# Nanobody variants against acyl carrier protein

The target was acyl carrier protein from Pentapetalae.

Target sequence: MALRAAVLRHVRVPLQAAPKLQPWRAMSSHGDDHLSKEEVVERVLAVVKDFPKVDPSRVSPDVHFQKDLGLDSLDNVEIVMALEEEFKLEIPDKEADKIDSCHLAIEYISNHPMAG

Starting nanobody, numbered sequentially along the chain: QLQLVESGGGLVQPGGSLRLSCAASGFNISNYFMAWVRQPHGKGLEYIATISLSGKFTWYSDSVKGRFTISRDNAKNTLYLQMNSLKPEDTAMYYCAKTRGFLRGIDGIEYKGQGTQVTVSS

Here is the predicted structure of the unmutated complex.
């Protein structure tokens, strides 16, 4: 996914028509109010596989963004921002800077109480 | 190059059933979440259902929950929608869609097909 990072973060704040900022986990068709690690894995992989420049066949739960997928540091930032949007999270910059792989993304999101 | 072709639509009486198919080409659906959306005549797109990469996780709008079932056959590169207990308000053009991850609703649609018409009339 090619993010327009600065614009997307600022523009989405005034969106009041849909509850995009609401935790909609309680409204899941699964009936669960908690994300399983398996669901998180599938959603993380989908975000990464859909990212521009990424060969989907090279994506696995352990893949490193820059080292294994040929991405640069800007791409890494953009992937983490896409994951924030996917899971309705705001990841603090200190934590986001550490997420350089699917593995670390899955671990962070699976353990986050507000992931939606 | 990318192509989604829906089929299986038609005219059916209230309470009836239909099974829609969506054949994908130019990409491998196993890499992506897929969805069904519909557009009633003269109205905007309405989200119906989403299915995960493996098919293990599915999500439905409240309007179809319990009546419709989304499924996929990754080996055939095909998405399905089984529609039971059809109502006149289900009358719409039905589209399959490639989506960004899990996102429910039409905001996540990257690409959709030409559609197949479903008409439920007494």
């Amino acid at each position: 996914m090619a993010l327009r990072a600065a614009v997307l973060r600022h523009v989405r704040v005034p969106l009041q028509a849909a509850p995009k900022l609401q935790p909609w986990r309680a409204m899941s068709s699964h009936g669960d109010d908690h994300l399983s690690k398996e669901e998180v894995v599938e959603r993380v992989l989908a975000v990464v596989k859909d990212f521009p420049k990424v060969d989907p066949s090279r994506v696995s739960p352990d893949v490193h963004f820059q080292k294994d997928l040929g991405l640069d540091s800007l791409d890494n930032v953009e992937i983490v921002m896409a994951l924030e949007e996917e899971f309705k999270l705001e990841i603090p910059d200190k934590e986001a800077d550490k997420i350089d792989s699917c593995h670390l993304a899955i671990e962070y999101i699976s353990n986050h109480p507000m992931a939606g | 190059q990318l192509q989604l072709v829906e089929s299986g639509g038609g005219l059916v009486q209230p309470g009836g059933s239909l099974r829609l198919s969506c054949a994908a080409s130019g990409f491998n659906i196993s890499n992506y979440f897929m969805a069904w959306v519909r557009q009633p005549h003269g109205k905007g797109l309405e989200y119906i259902a989403t299915i995960s990469l493996s098919g293990k996780f599915t999500w439905y709008s409240d309007s179809v929950k319990g009546r419709f079932t989304i499924s996929r056959d990754n080996a055939k590169n095909t998405l399905y929608l089984q529609m039971n207990s059809l109502k006149p308000e289900d009358t719409a053009m039905y589209y399959c869609a490639k989506t960004r991850g899990f996102l429910r609703g039409i905001d996540g649609i990257e690409y959709k097909g030409q559609g197949t018409q479903v008409t439920v009339s007494s």

All structures and binding effects here were computed, not measured, so however plausible they look, they remain predictions.

## L103A and R104M

Together, L103A and R104M gave a predicted gain over the starting design. Leu103 had only brushed the target's Glu86 and Lys88, and Arg104 its Trp24. The binder shifted, and neither replacement made a lasting contact, so the contacts left the gain unexplained. This variant became the running best.

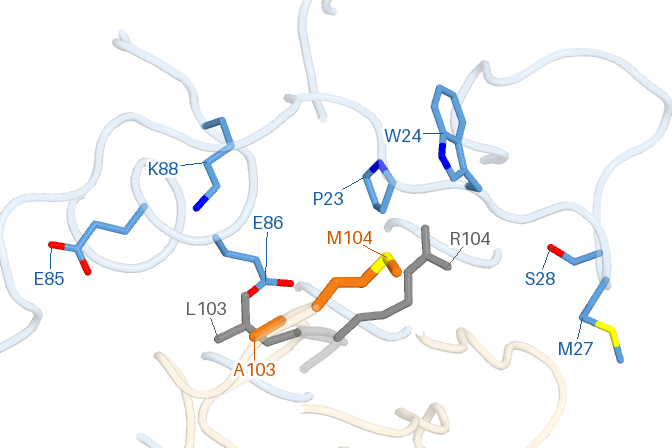
L103A and R104M near the target's Trp24, Glu86 and Lys88, with old side chains gray, new ones orange and target residues blue. In every panel, a dashed line is a polar contact in that particular model; the text follows the consensus of the predictions, so the two can differ.

## Y32R and D107S

Pairing Y32R with D107S brought a large predicted loss. Tyr32 had rested against the target's Lys49 and Asp50. Arg32 formed a salt bridge with Asp50, but the binder's Lys98 lost its own, suggesting competition for one carboxylate. Ser107 grazed the target's Pro19, whereas Asp107 had lacked a steady partner.

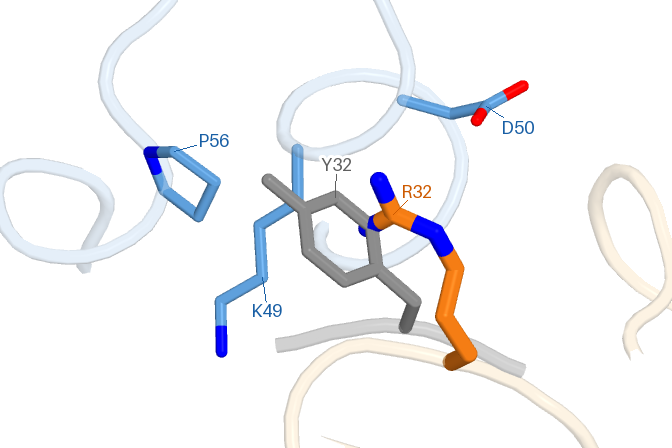
Y32R beside the target's Lys49, Asp50 and Pro56.

## N31D

N31D was expected to hurt. Asn31 had hydrogen-bonded to the target's Lys49 while lying against Lys49 and Pro56. Asp31 kept that packing and formed a salt bridge with the lysine as the binder shifted. Perhaps the charge pair did not repay the cost of stripping water from a carboxylate.

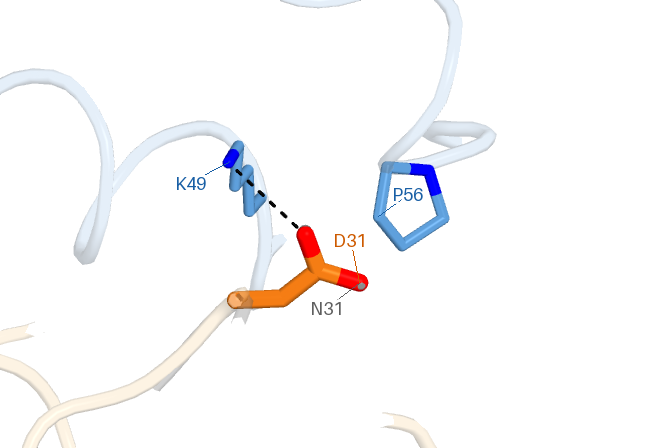
N31D beside the target's Lys49 and Pro56.

## F102G

The predicted effect of F102G was positive, and it joined the running best. Phe102 had leaned on the target's Arg43 and made a backbone hydrogen bond to its Glu86. Glycine kept only the bond, suggesting that the ring was dispensable and that a more flexible loop fitted better.

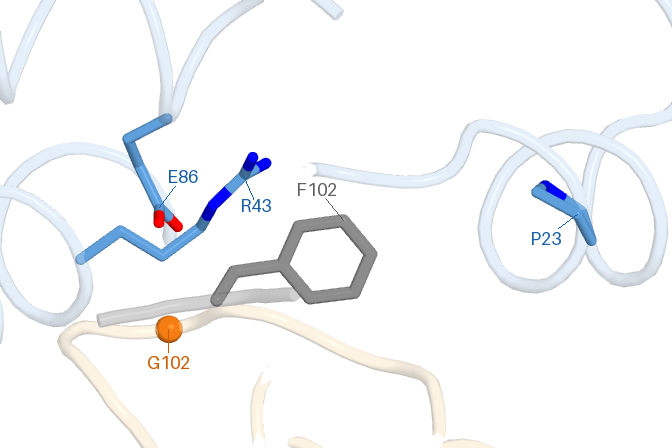
F102G near the target's Pro23, Arg43 and Glu86.

## M104V and G105M

A predicted loss followed M104V with G105M. Met104 had skimmed the target's Leu21, Trp24 and Arg25, while Gly105 had no stable contact. In a shifted pose, Val104 packed against Leu21, Met105 just reached the target's Glu86, and the binder's Gly101 gained a backbone hydrogen bond to the target's Asp50. These added contacts did not explain the loss.

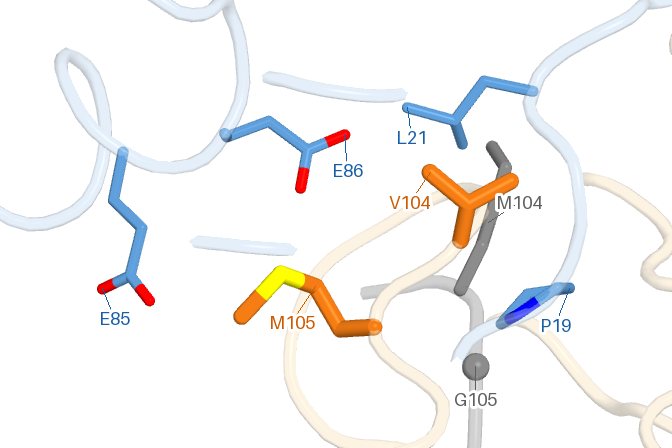
M104V and G105M near the target's Leu21 and Glu86, with the old binder overlaid on the new pose.

## S52F and L53N

S52F with L53N was expected to hurt badly. Ser52 and the backbone of Leu53 had both hydrogen-bonded to the target's Glu42, with the leucine nestled against Glu42 and Ala46. The variant could not be placed reliably. A ring may have crowded the glutamate, or asparagine may have replaced leucine's nonpolar surface poorly.

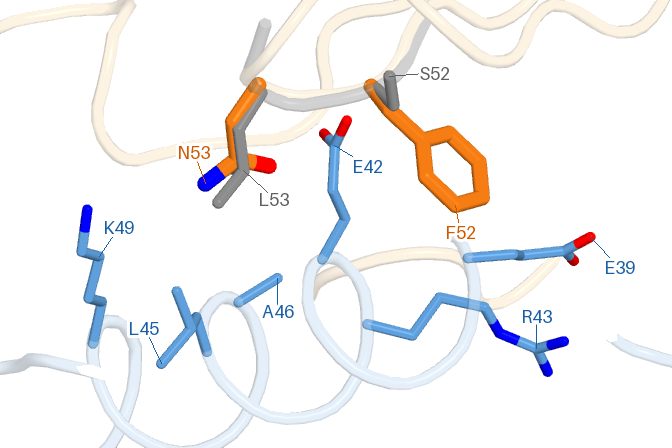
S52F and L53N overlaid on the earlier pose, near the target's Glu42 and Ala46.

## K56N and F57Y

For K56N with F57Y, the predicted effect was strongly negative. Lys56 had lightly touched the target's Glu38 and Glu42, while Phe57 lay across Glu38, Glu39 and Glu42. No dependable pose emerged. Removing a positive charge beside this acidic patch was a plausible cause, though tyrosine's added hydroxyl could also have mattered.

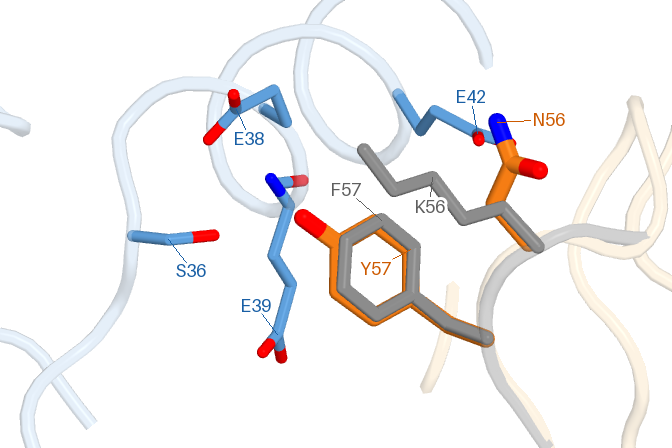
K56N and F57Y overlaid on the earlier pose, near the target's Glu38, Glu39 and Glu42.

## N31H and F33T

Combining N31H and F33T produced a large predicted loss. Asn31 had bonded to the target's Lys49, and Phe33 had covered Glu42, Arg43 and Ala46 on the same helix. The new placement was uncertain, but threonine was probably too small to span that surface, and histidine may have disturbed the bond.

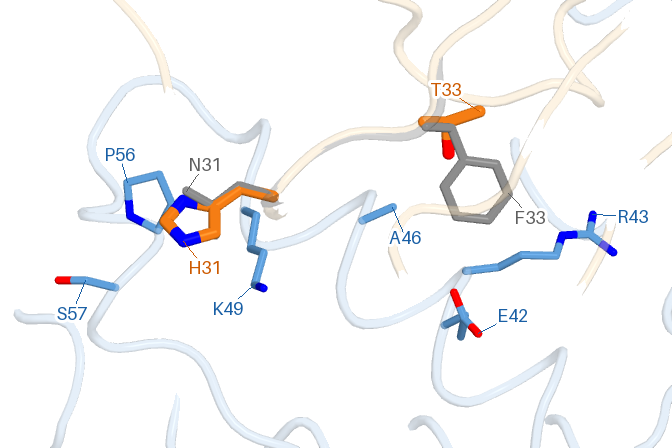
N31H and F33T overlaid on the earlier pose, near the target's Glu42, Arg43, Ala46 and Lys49.

## L53R and D107T

L53R plus D107T was expected to hurt considerably. The binder adopted a different pose: position 53 left the target's Glu42 and Ala46, and the arginine instead lay against its Ala82, with a backbone hydrogen bond to its Asp50. Thr107 lost Asp107's faint contact with the target's Pro19. A long, charged side chain may have fitted leucine's site poorly.

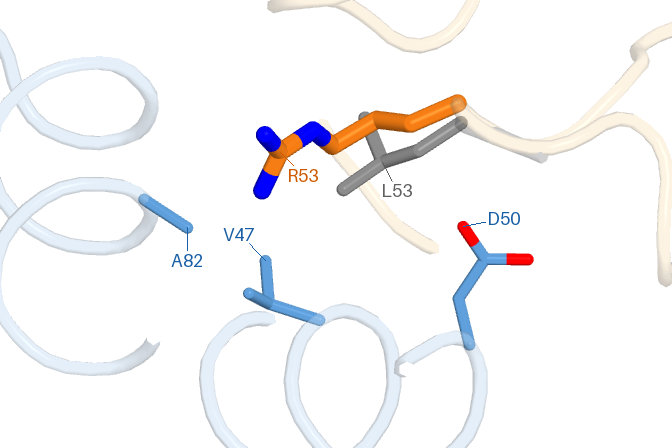
L53R near the target's Val47, Asp50 and Ala82, with the old binder overlaid on the new pose.

## Y32D

On its own, Y32D caused a large predicted loss. Tyr32 had sat against the target's Asp50, and the variant had no trustworthy pose. Swapping the ring for a carboxylate probably both removed packing and brought two negative charges together.

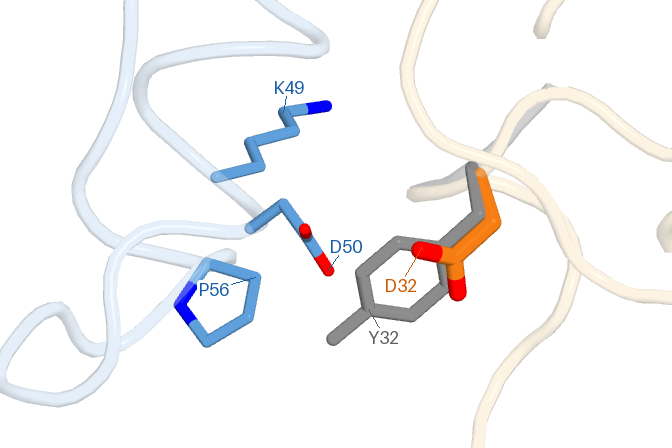
Y32D overlaid on the earlier pose, beside the target's Lys49 and Asp50.

## F57H and D107M

The predicted effect of F57H with D107M was sharply negative. Phe57 had spanned the target's Glu38, Glu39 and Glu42, whereas Asp107 had merely grazed its Pro19. That made the smaller, more polar histidine the likelier cause, although the variant's placement was unresolved and neither mutation was tried alone.

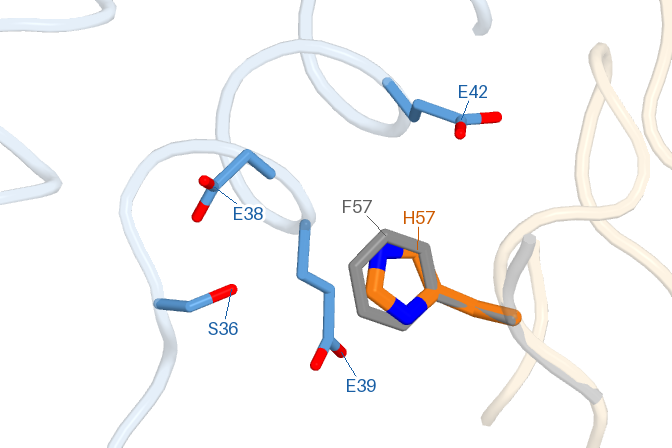
F57H overlaid on the earlier pose, beside the target's Glu38, Glu39 and Glu42.

## L53D

L53D was expected to hurt severely. Leu53 had packed against the target's Glu42 and Ala46 while its backbone bonded to the glutamate. No reliable pose remained, plausibly because aspartate repelled Glu42 and offered little nonpolar surface to Ala46.

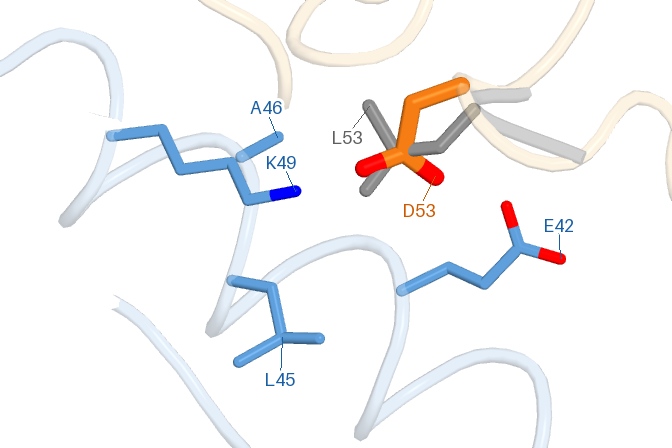
L53D overlaid on the earlier pose, near the target's Glu42, Leu45 and Ala46.

## S52Y and L53W

A large predicted loss came with S52Y and L53W. Ser52 and Leu53 had sat close enough to the target's Glu42 to hydrogen-bond with it. The variant's position was uncertain, and two bulky aromatics may simply have lacked room against the helix.

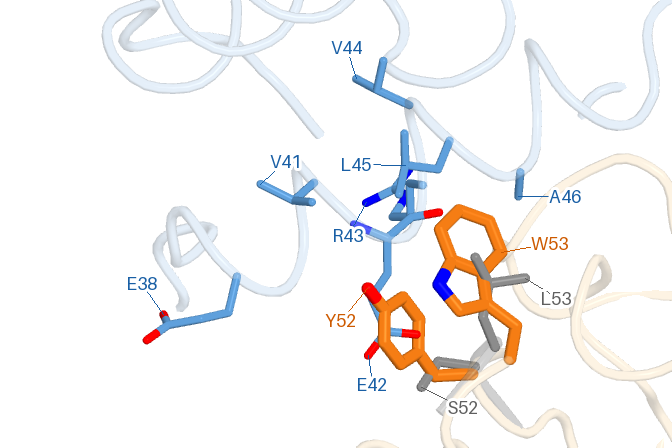
S52Y and L53W overlaid on the earlier pose, near the target's Glu42, Leu45 and Ala46.

## F33H and F57W

F33H with F57W had a strongly negative predicted effect. As the binder shifted, His33 kept Phe33's contact with the target's Ala46 but lost Glu42 and Arg43. Trp57 preserved Phe57's packing and added a hydrogen bond to the target's Glu39. The contacts pointed toward position 33, without clearing the tryptophan.

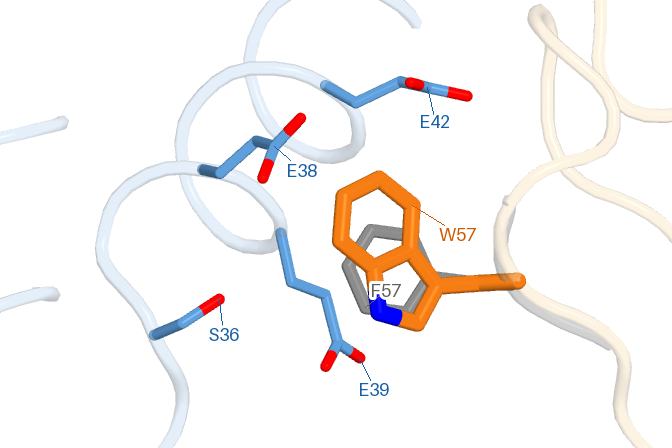
F57W beside the target's Glu38, Glu39 and Glu42, with the old binder overlaid on the new pose.

## M104E

M104E led to a large predicted loss. Met104 had only brushed the target's Leu21, Trp24 and Arg25, too little to explain why the variant lacked a convincing pose. Repulsion from the target's nearby Glu85 and Glu86 was one possibility.

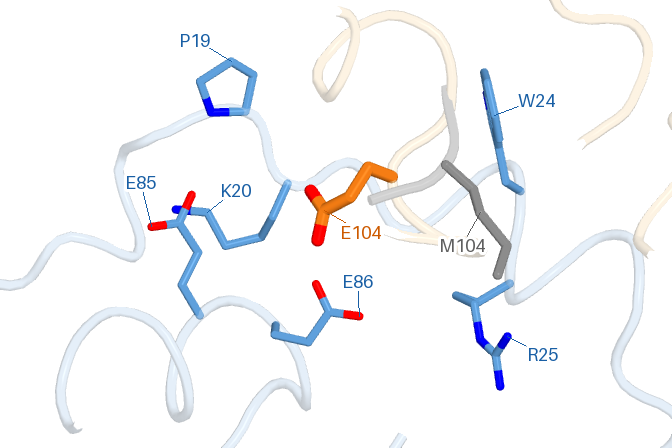
M104E overlaid on the earlier pose, near the target's Trp24, Arg25, Glu85 and Glu86.

## S30A and E110Q

S30A with E110Q was expected to help, and both entered the running best. Position 30 grazed the target's Lys49 before and after. Glu110 had held a negative charge near the target's Asp50, whereas neutral Gln110 hydrogen-bonded to it. Turning repulsion into a bond seemed the likelier explanation, although the mutations were not separated.

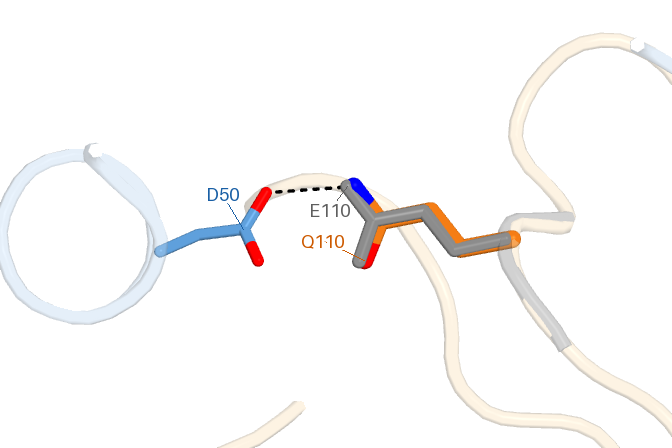
E110Q beside the target's Asp50, with the old binder overlaid on the new pose.

## F57N and M104L

The predicted effect of F57N with M104L was negative. Asn57 traded the ring's packing for hydrogen bonds to the target's Glu38 and Glu42, the pose shifted, and the binder's Lys56 lost the salt bridge it made with Glu38 in the running best. Leu104 dropped methionine's slight contact with the target's Arg25. The new bonds apparently could not compensate.

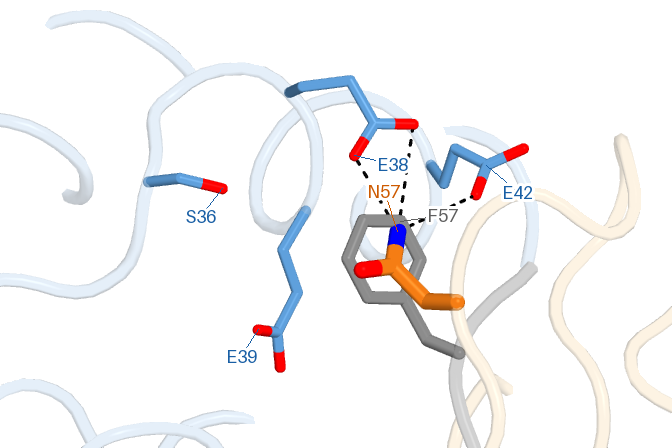
F57N beside the target's Glu38, Glu39 and Glu42.

## F33G and S52L

F33G and S52L together gave a large predicted loss. Gly33 retained none of phenylalanine's packing, and Leu52 pressed against the target's Glu42 and Arg43 without serine's hydrogen bond. In the shifted binder, Met104 settled against the target's Trp24, but Leu53 lost its packing with Glu42 and Gln110 its bond to Asp50. The disruption appeared to spread across the interface.

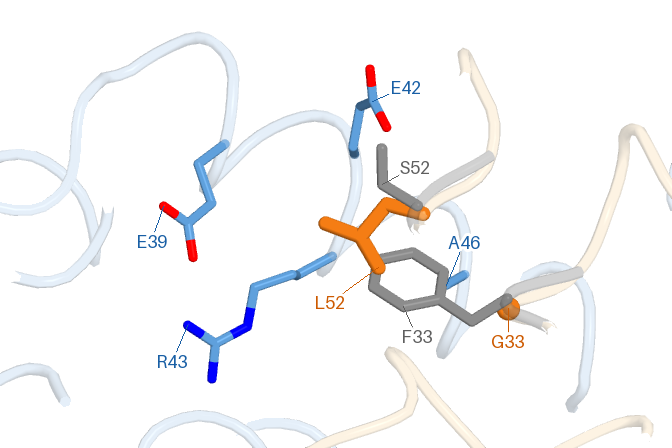
F33G and S52L near the target's Glu42, Arg43 and Ala46.

## The best design: S30A, F102G, L103A, R104M and E110Q

The top-ranked variant carried these five mutations and showed a large predicted gain over the start.

Final sequence: QLQLVESGGGLVQPGGSLRLSCAASGFNIANYFMAWVRQPHGKGLEYIATISLSGKFTWYSDSVKGRFTISRDNAKNTLYLQMNSLKPEDTAMYYCAKTRGGAMGIDGIQYKGQGTQVTVSS

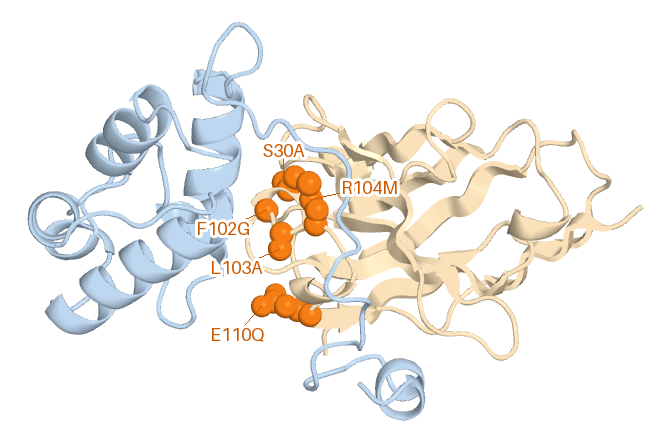
The final complex, with the target pale blue, the binder pale orange and side chains that differ from the start as orange spheres.

## What this target wants from a binder

The predictions favored a close fit along the target helix from Glu38 to Lys49. Its Glu42 took hydrogen bonds from the binder's Ser52, Ser54 and Leu53 backbone, flanked by Phe33 and Phe57. The preferred arrangement was a small hydroxyl side chain at 52, leucine at 53 and nonpolar rings at 33 and 57, though much of that evidence came from paired mutations. The binder's Lys56 paired with Glu38, its neutral Asn31 bonded to Lys49, and its Trp59 lay against the target's Trp24, Arg25 and Glu39.

Around the target's Asp50, the predictions favored a binder with Lys98 for the salt bridge, a neutral amide at 110 and tyrosine retained at 32. Near the target's Glu86, they favored small residues at binder positions 102 and 103, with Gly102 bonding through its backbone.

They disfavored new negative charges at binder positions 31, 32, 53 and 104, and variants that enlarged 52 or shrank 33. An added hydrogen bond or salt bridge did not by itself ensure a predicted gain, especially when existing packing or charge pairs were lost.